# Fitting a helical minibinder to a MobA/MobL domain

The target is a bacterial MobA/MobL domain-containing protein: MASYHLSIKNGKRGSAANHAAYIARVGKYGACLDTPDLVALEHGNLPEWANGDPLYFFKMSDAGERANGAAYRELEIALPSELTQEQQQELAREFVGQVIGPRPYLLALHSPTAALGGVPQDHMHAMFSDRMPDGIERPPESFFSRFNPIHPELGGCKKSSGGKDRGELKGVLMAIREDFAELQNKHLKKYGHPARVDHRSNRDRGIETDAERHLGSGGIKSMTAQEKERYKENRKGLRQAVA

The starting binder has 66 residues: MEEKIHKALDVMDVMDFEEILEELKKIKKKYIKTKEDLKGFMIFLESFMDEMEFDNDQKNEIKSTF

Predicted structure:
Amino acid sequence: MASYHLSIKNGKRGSAANHAAYIARVGKYGACLDTPDLVALEHGNLPEWANGDPLYFFKMSDAGERANGAAYRELEIALPSELTQEQQQELAREFVGQVIGPRPYLLALHSPTAALGGVPQDHMHAMFSDRMPDGIERPPESFFSRFNPIHPELGGCKKSSGGKDRGELKGVLMAIREDFAELQNKHLKKYGHPARVDHRSNRDRGIETDAERHLGSGGIKSMTAQEKERYKENRKGLRQAVA
Amino acid sequence: MEEKIHKALDVMDVMDFEEILEELKKIKKKYIKTKEDLKGFMIFLESFMDEMEFDNDQKNEIKSTF
């Protein structure tokens, strides 16, 4: 029986390209033949400049996002073992469309062997940017710059996160869990399996405290003077290429 | 003024919260002379606070400087 588990992670600037390679099993993560667990890999909503390459997109997110902002977010969700892998992919795609919406994403399905206990547990990793494509063409150098609310064409894509208090953020996370539970039951029923009845309050179903801390804080990490200068030079290089 | 405010907010990405408060006070003194200035600035400030992911306590403290 698959456990119901959903976690939300915020990725620090500088970690997105490596994490994308990790979940996609590419580069050094693809050279390990003793971990043949990648079942499916999909992406969507990438801007034209990414040329269908989510790893390049997240590399540019690392270069362009603000030091105190997330370079990516990730939803990790256990998939119901009653479904075949194809059926799990169908569920994952619908969930991504529902929750992530128009945001650029990389979706990986993994089928690792369960540890002691012997029960396999397939998981989805939905890695995404908070940037919301808006139909304005932007090169990578400006895509991740600060949104200009009066002249959107002069700034980067607007981010969909932020501005919420802790109560609102908790409500969003609980709604995501409720949405997945409902969608899971829809797909279980579609393929002839009994729906799961969760006797816990929907608001109490396992939302992780550490993920909320990362989402709920716009906190600014202290940087050394040298780190601040390197960061400023990176952003100048990106903006000069746009100019 | 709009472009200058946008750029000034952008460089705050590497600042901690107390540094941001001090820079916002400087922006107020330098650029905010009329109620119209404040209205336009608040549009940029709200977008900035959302992108920085400030919580309500942080947002309220920032707004109290204006």

The site is basic and mostly loop. Target R66, R73, R131, R146 and K159 supply positive charge, P149 and I150 offer a nonpolar patch, and a helix presents Y231, K232, R235 and R239. The binder approaches mainly with helices 1 and 3. Below, residues numbered under 66 are the binder's, and the rest are the target's. Every structure and outcome here is a computed prediction, with no laboratory measurement behind it.

## The basic loops

Round 1 pairs E53T, in the loop after helix 3, with N56K in helix 4. E53 forms a salt bridge with target R73, though close to the acidic D130, while N56 grazes G163 and D165. The pair makes for a worse predicted binder, so the starting design remains the parent sequence. The variant cannot be placed reliably. Losing the salt bridge may contribute, but the two effects cannot be separated.

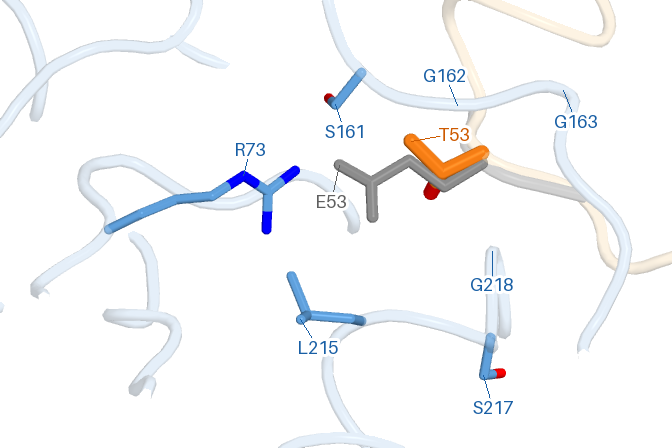
E53T laid onto the earlier pose near target R73 and G163, with the old side chain gray, the new one orange and target residues blue. Dashes in these pictures mark polar contacts in a single prediction; the text goes by what most predictions agree on, which may be fewer bonds.

Round 2 combines H6N in helix 1 with E51D in helix 3. H6 rests against target R146 and N148, while E51 pairs with R131 and R146 and hydrogen-bonds to the F147 backbone. Predicted affinity moves sharply upward, and both replacements enter the parent sequence. N6 hydrogen-bonds to R146, and D51 bridges R66 and R131, with a backbone hydrogen bond to K159. Binder S47 takes over the bond to F147, though D13 loses its salt bridge to R146. The shorter side chains may fit better around R146, but neither earns the credit alone.

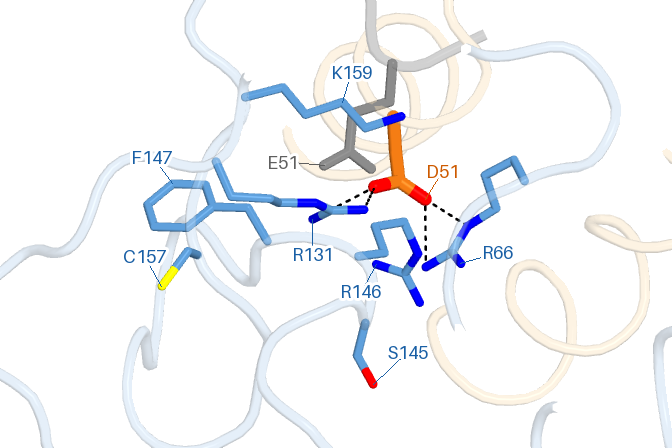
E51D among target R66, R131, R146 and K159.

Round 3 tries D13E in helix 1, where the aspartate pairs with target R66 and R235. Modelled association is favored over the parent sequence, and E13 is carried forward. It keeps both salt bridges and adds one to R146, presumably because the extra methylene extends the carboxylate's reach.

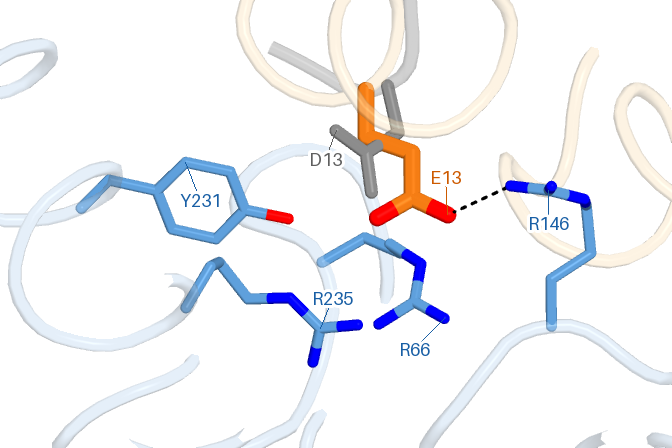
D13E with target R66, R146, Y231 and R235.

## The faces of helices 1 and 3

Round 4 makes S47I in helix 3. The serine hydrogen-bonds to the target's F147 backbone and lies against P149. The replacement is predicted to strongly disfavor complex formation and is dropped. I47 contacts R146 and F147 without that hydrogen bond, and binder I43 leaves target I150. A branched side chain probably crowds this close approach.

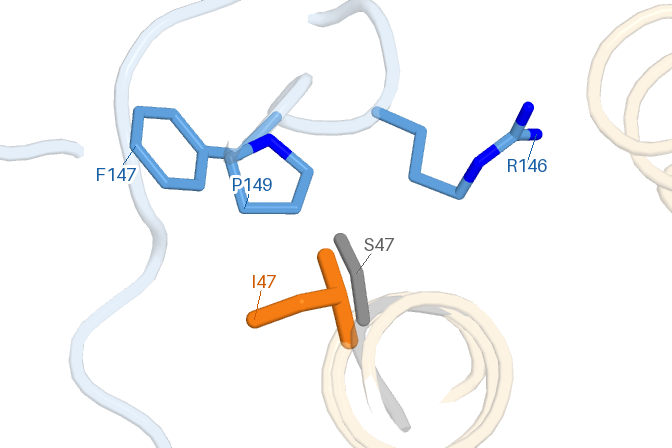
S47I beside target R146, F147 and P149.

Round 5 brings D10K to helix 1, where D10 forms salt bridges with target R146 and R239. This makes for a worse binder in the prediction, so D10 stays. The lysine only brushes R146, and its positive charge presumably suits neither arginine.

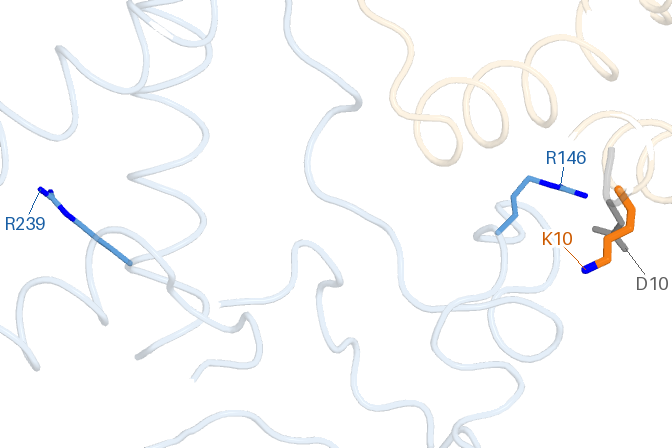
D10K with target R146 and R239.

Round 6 joins F44Y and M52D in helix 3. F44 covers target P149 and I150, while M52 leans on R66 and makes a backbone hydrogen bond to N68. Computed affinity falls steeply, and neither is kept. No dependable binding geometry emerges. Both replacements add polarity at packing positions, so either could be responsible.

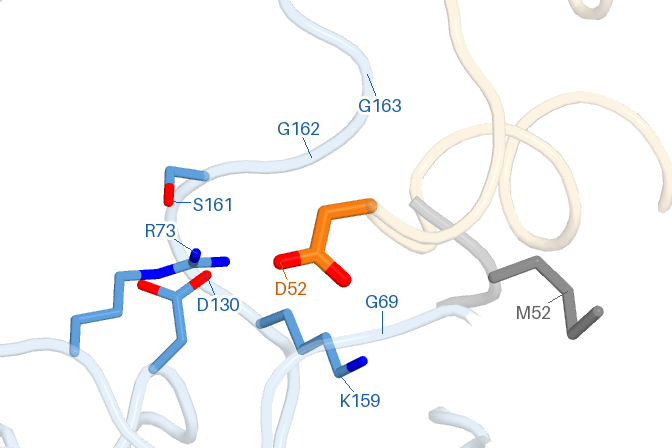
M52D laid onto the earlier pose, with target G69, R73, D130 and K159.

Round 7 tests F44L alone at the same contact with target P149 and I150. Predicted association is on par with the parent sequence, which retains F44. Leucine reaches both residues, suggesting that the patch does not require an aromatic ring.

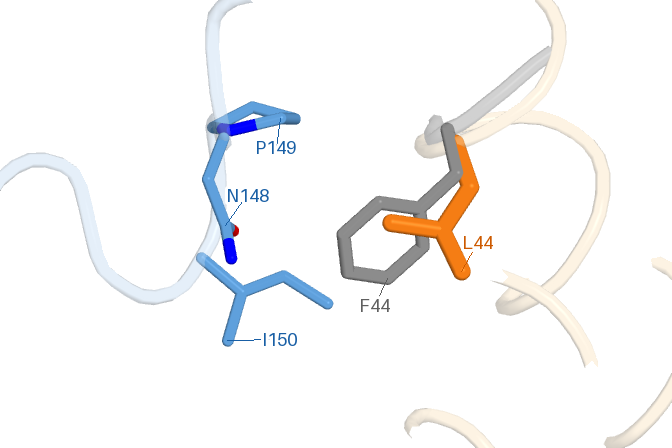
F44L beside target N148, P149 and I150.

Round 8 combines M52F and N56H. M52 lies against target R66, and N56 now hydrogen-bonds to E168. The pair is expected to disfavor complex formation heavily and is set aside. The binder's placement is uncertain, so contacts cannot explain the loss.

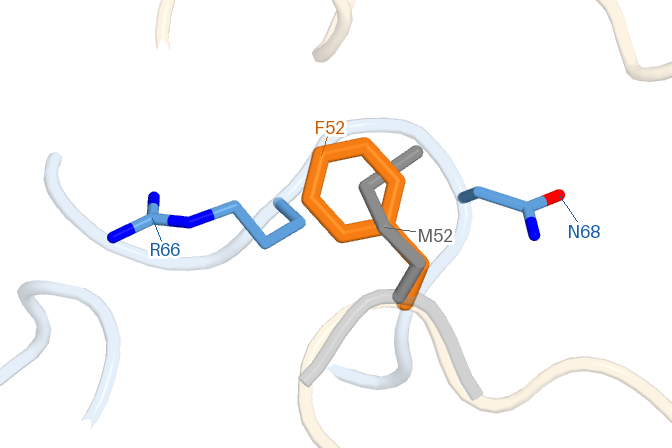
M52F with target R66 and N68.

Round 9 introduces G40L in helix 3, where glycine has no persistent target contact. This makes for a better predicted binder, and L40 joins the parent sequence. The leucine only skims target I150, while binder V14 gains contact with R235. These modest changes hardly explain the gain; leucine may steady the helix, since it favors helical structure more than glycine does.

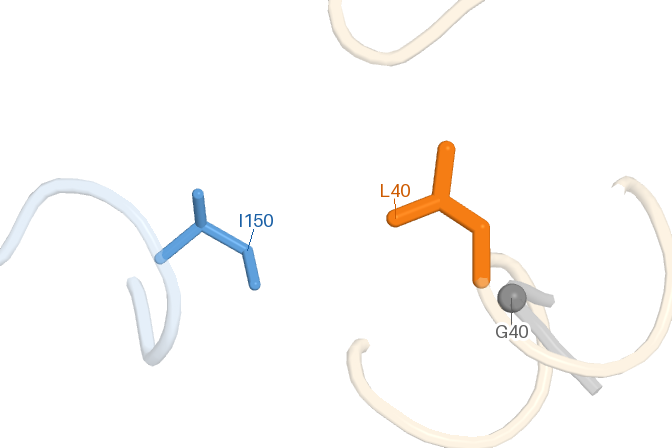
G40L near target I150.

## Around the arginines

Round 10 tries D10F, replacing the acid paired with target R146 and R239. Predicted affinity moves far downward, and the parent sequence stands. The ring settles against K232 and R235, but the salt bridges disappear and binder V14 loses its R235 contact. Nonpolar packing seems a poor substitute for charge pairing here.

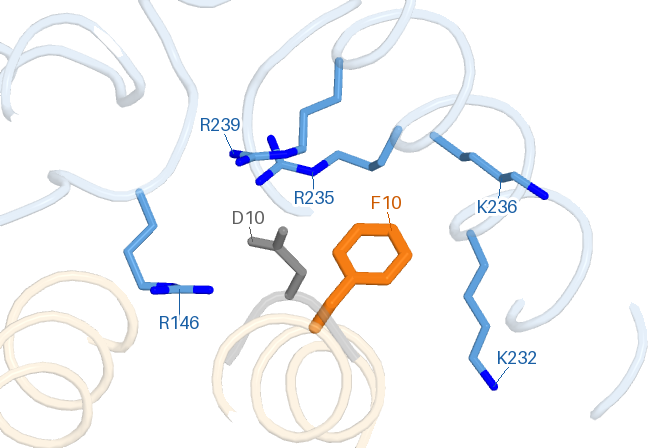
D10F among target R146, K232, R235 and R239.

Round 11 makes D51W, at the aspartate bridging target R66 and R131. Modelled association is strongly disfavored relative to the parent sequence, so D51 remains. Tryptophan spreads across R66, S145, R146 and R235 but cannot form salt bridges, and binder E13 loses its own to R66. The broader contact apparently cannot repay those losses.

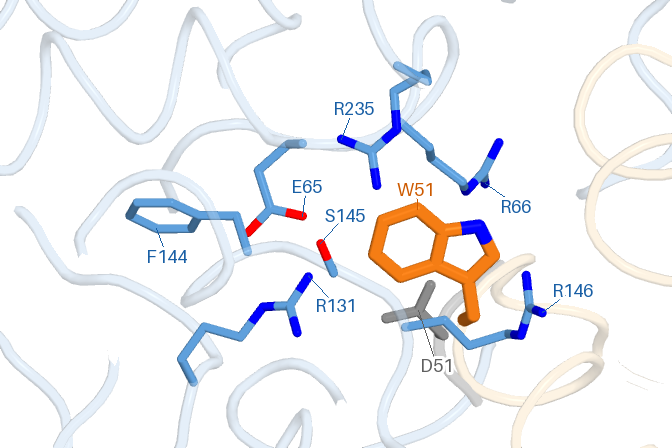
D51W among target R66, R131, R146 and R235.

Round 12 places N6Y in helix 1, where asparagine hydrogen-bonds to target R146. The replacement is predicted to disfavor complex formation and is not kept. Y6 still bonds to R146 and also meets N148, but binder L9 loses contact with R146, and E13 its salt bridge to R66. The ring's bulk may disturb its neighbors.

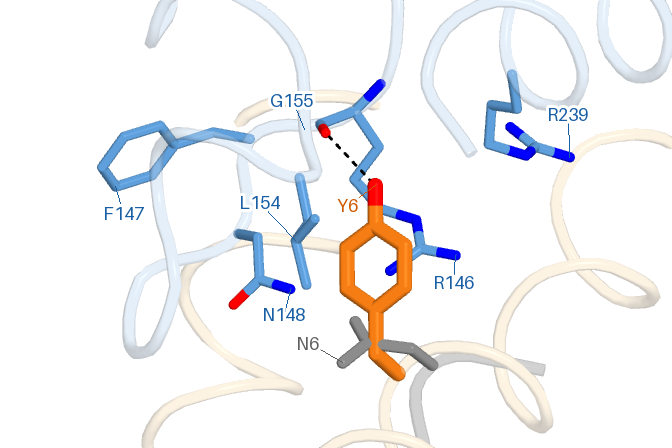
N6Y with target R146, F147 and N148.

## The patch around target P149

Round 13 tries F44W, where phenylalanine now touches target N148, P149 and I150. The result is a worse computed binder, and F44 stays. Tryptophan touches the same residues, so the contacts offer no explanation, although the indole may be too large to sit comfortably.

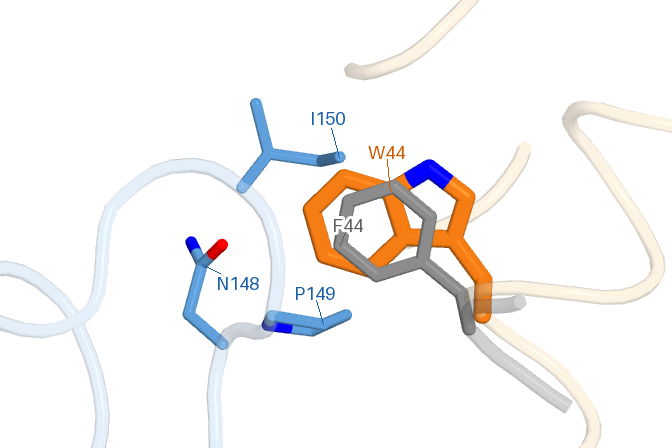
F44W against target N148, P149 and I150.

Round 14 makes S47K, at the serine bonded to the target's F147 backbone. Expected affinity drops sharply, and serine is retained. The complex has no trustworthy arrangement, but as with isoleucine, size is a plausible cause, perhaps compounded by positive charge near target R146.

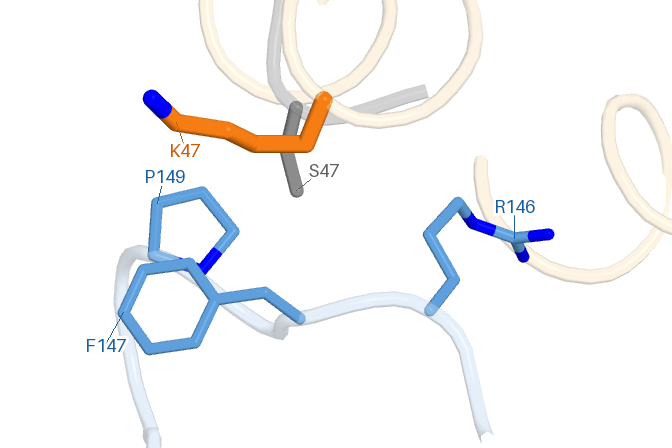
S47K with target R146, F147 and P149.

Round 15 couples D10Q with F44M, changing both the partner of target R146 and R239 and the ring over N148, P149 and I150. Predicted association is heavily disfavored relative to the parent sequence, and both are dropped. Q10 scarcely reaches R146, and M44 holds only I150. The lost charge fits the other results at position 10, though methionine may share the blame.

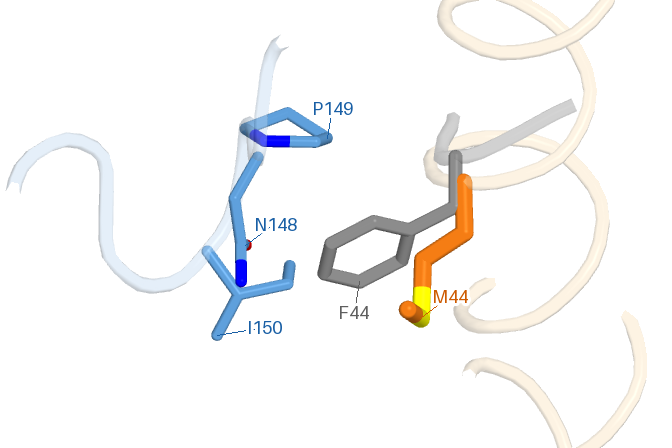
F44M beside target N148, P149 and I150.

## Helix 3 and the binder's loops

Round 16 pairs M15V, in the loop after helix 1, with D51Y. M15 lightly touches target I220, while D51 bridges R66 and R131. Together they are predicted to greatly disfavor complex formation, and neither is kept. The binder shifts, V15 has no lasting contact, and Y51 rests on R66 and R146 without salt bridges. Binder D10 also loses target R239. Given D51W, the missing carboxylate is the likelier cause, though this round does not isolate it.

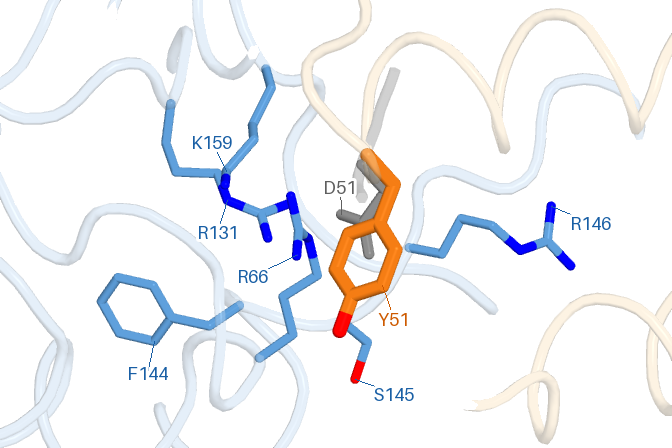
D51Y among target R66, R131, R146 and K159.

Round 17 combines S47A and E53D. S47 bonds to the target's F147 backbone, while E53 pairs with R73 and K159 and bonds to the A70 backbone. This makes for an essentially unchanged binder in the prediction, and the parent sequence stands. A47 nestles against F147 and P149, and D53 preserves those glutamate interactions. Small size may matter more than the hydroxyl at position 47, unless the two replacements offset each other.

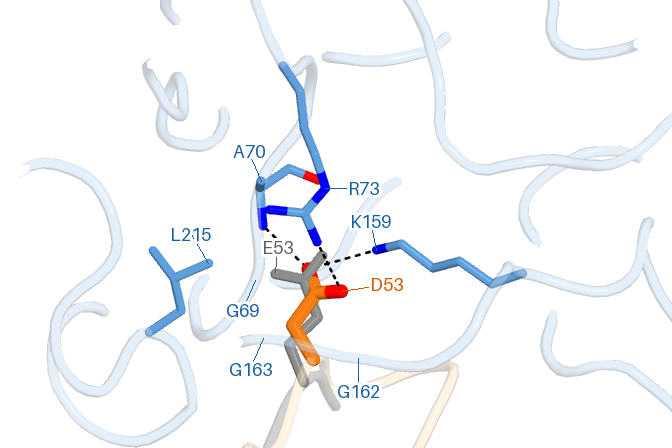
E53D with target G69, A70, R73 and K159.

## The whole interface

The best design comes from round 9. It carries H6N, D13E, G40L and E51D, and is predicted to bind far better than the start, with a confidently modelled interface.

Its sequence is: MEEKINKALDVMEVMDFEEILEELKKIKKKYIKTKEDLKLFMIFLESFMDDMEFDNDQKNEIKSTF

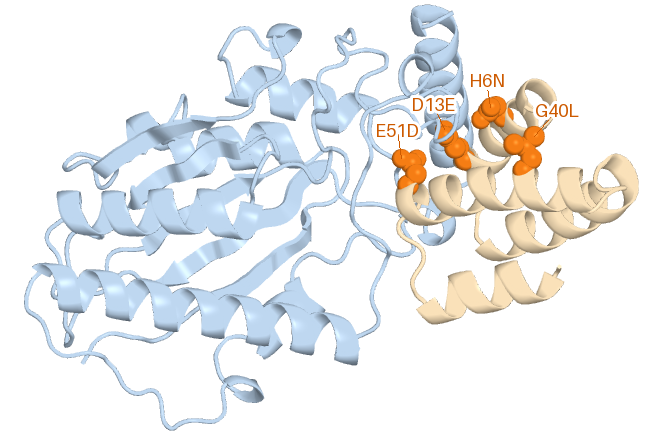
The final complex, with the target pale blue, the binder pale orange and side chains that differ from the start as orange spheres.

The predictions favor acidic side chains placed to meet the target's basic ones. Binder D10 pairs with R146 and R239, the longer E13 reaches R66, R146, R235 and R239, and D51 bridges R66 and R131. Either acid appears to serve at position 53, facing R73 and K159.

Around these charges, they favor a compact hydrogen-bonding residue at 6, a small one at 47, phenylalanine or leucine at 44 over target P149 and I150, and leucine over glycine at 40. M52 and N56 are reasonable to keep, although both were changed only in pairs. The changes to avoid are removing the acids at 10 and 51 and adding bulk at 6, 44 or 47, even where a larger side chain touches more of the target.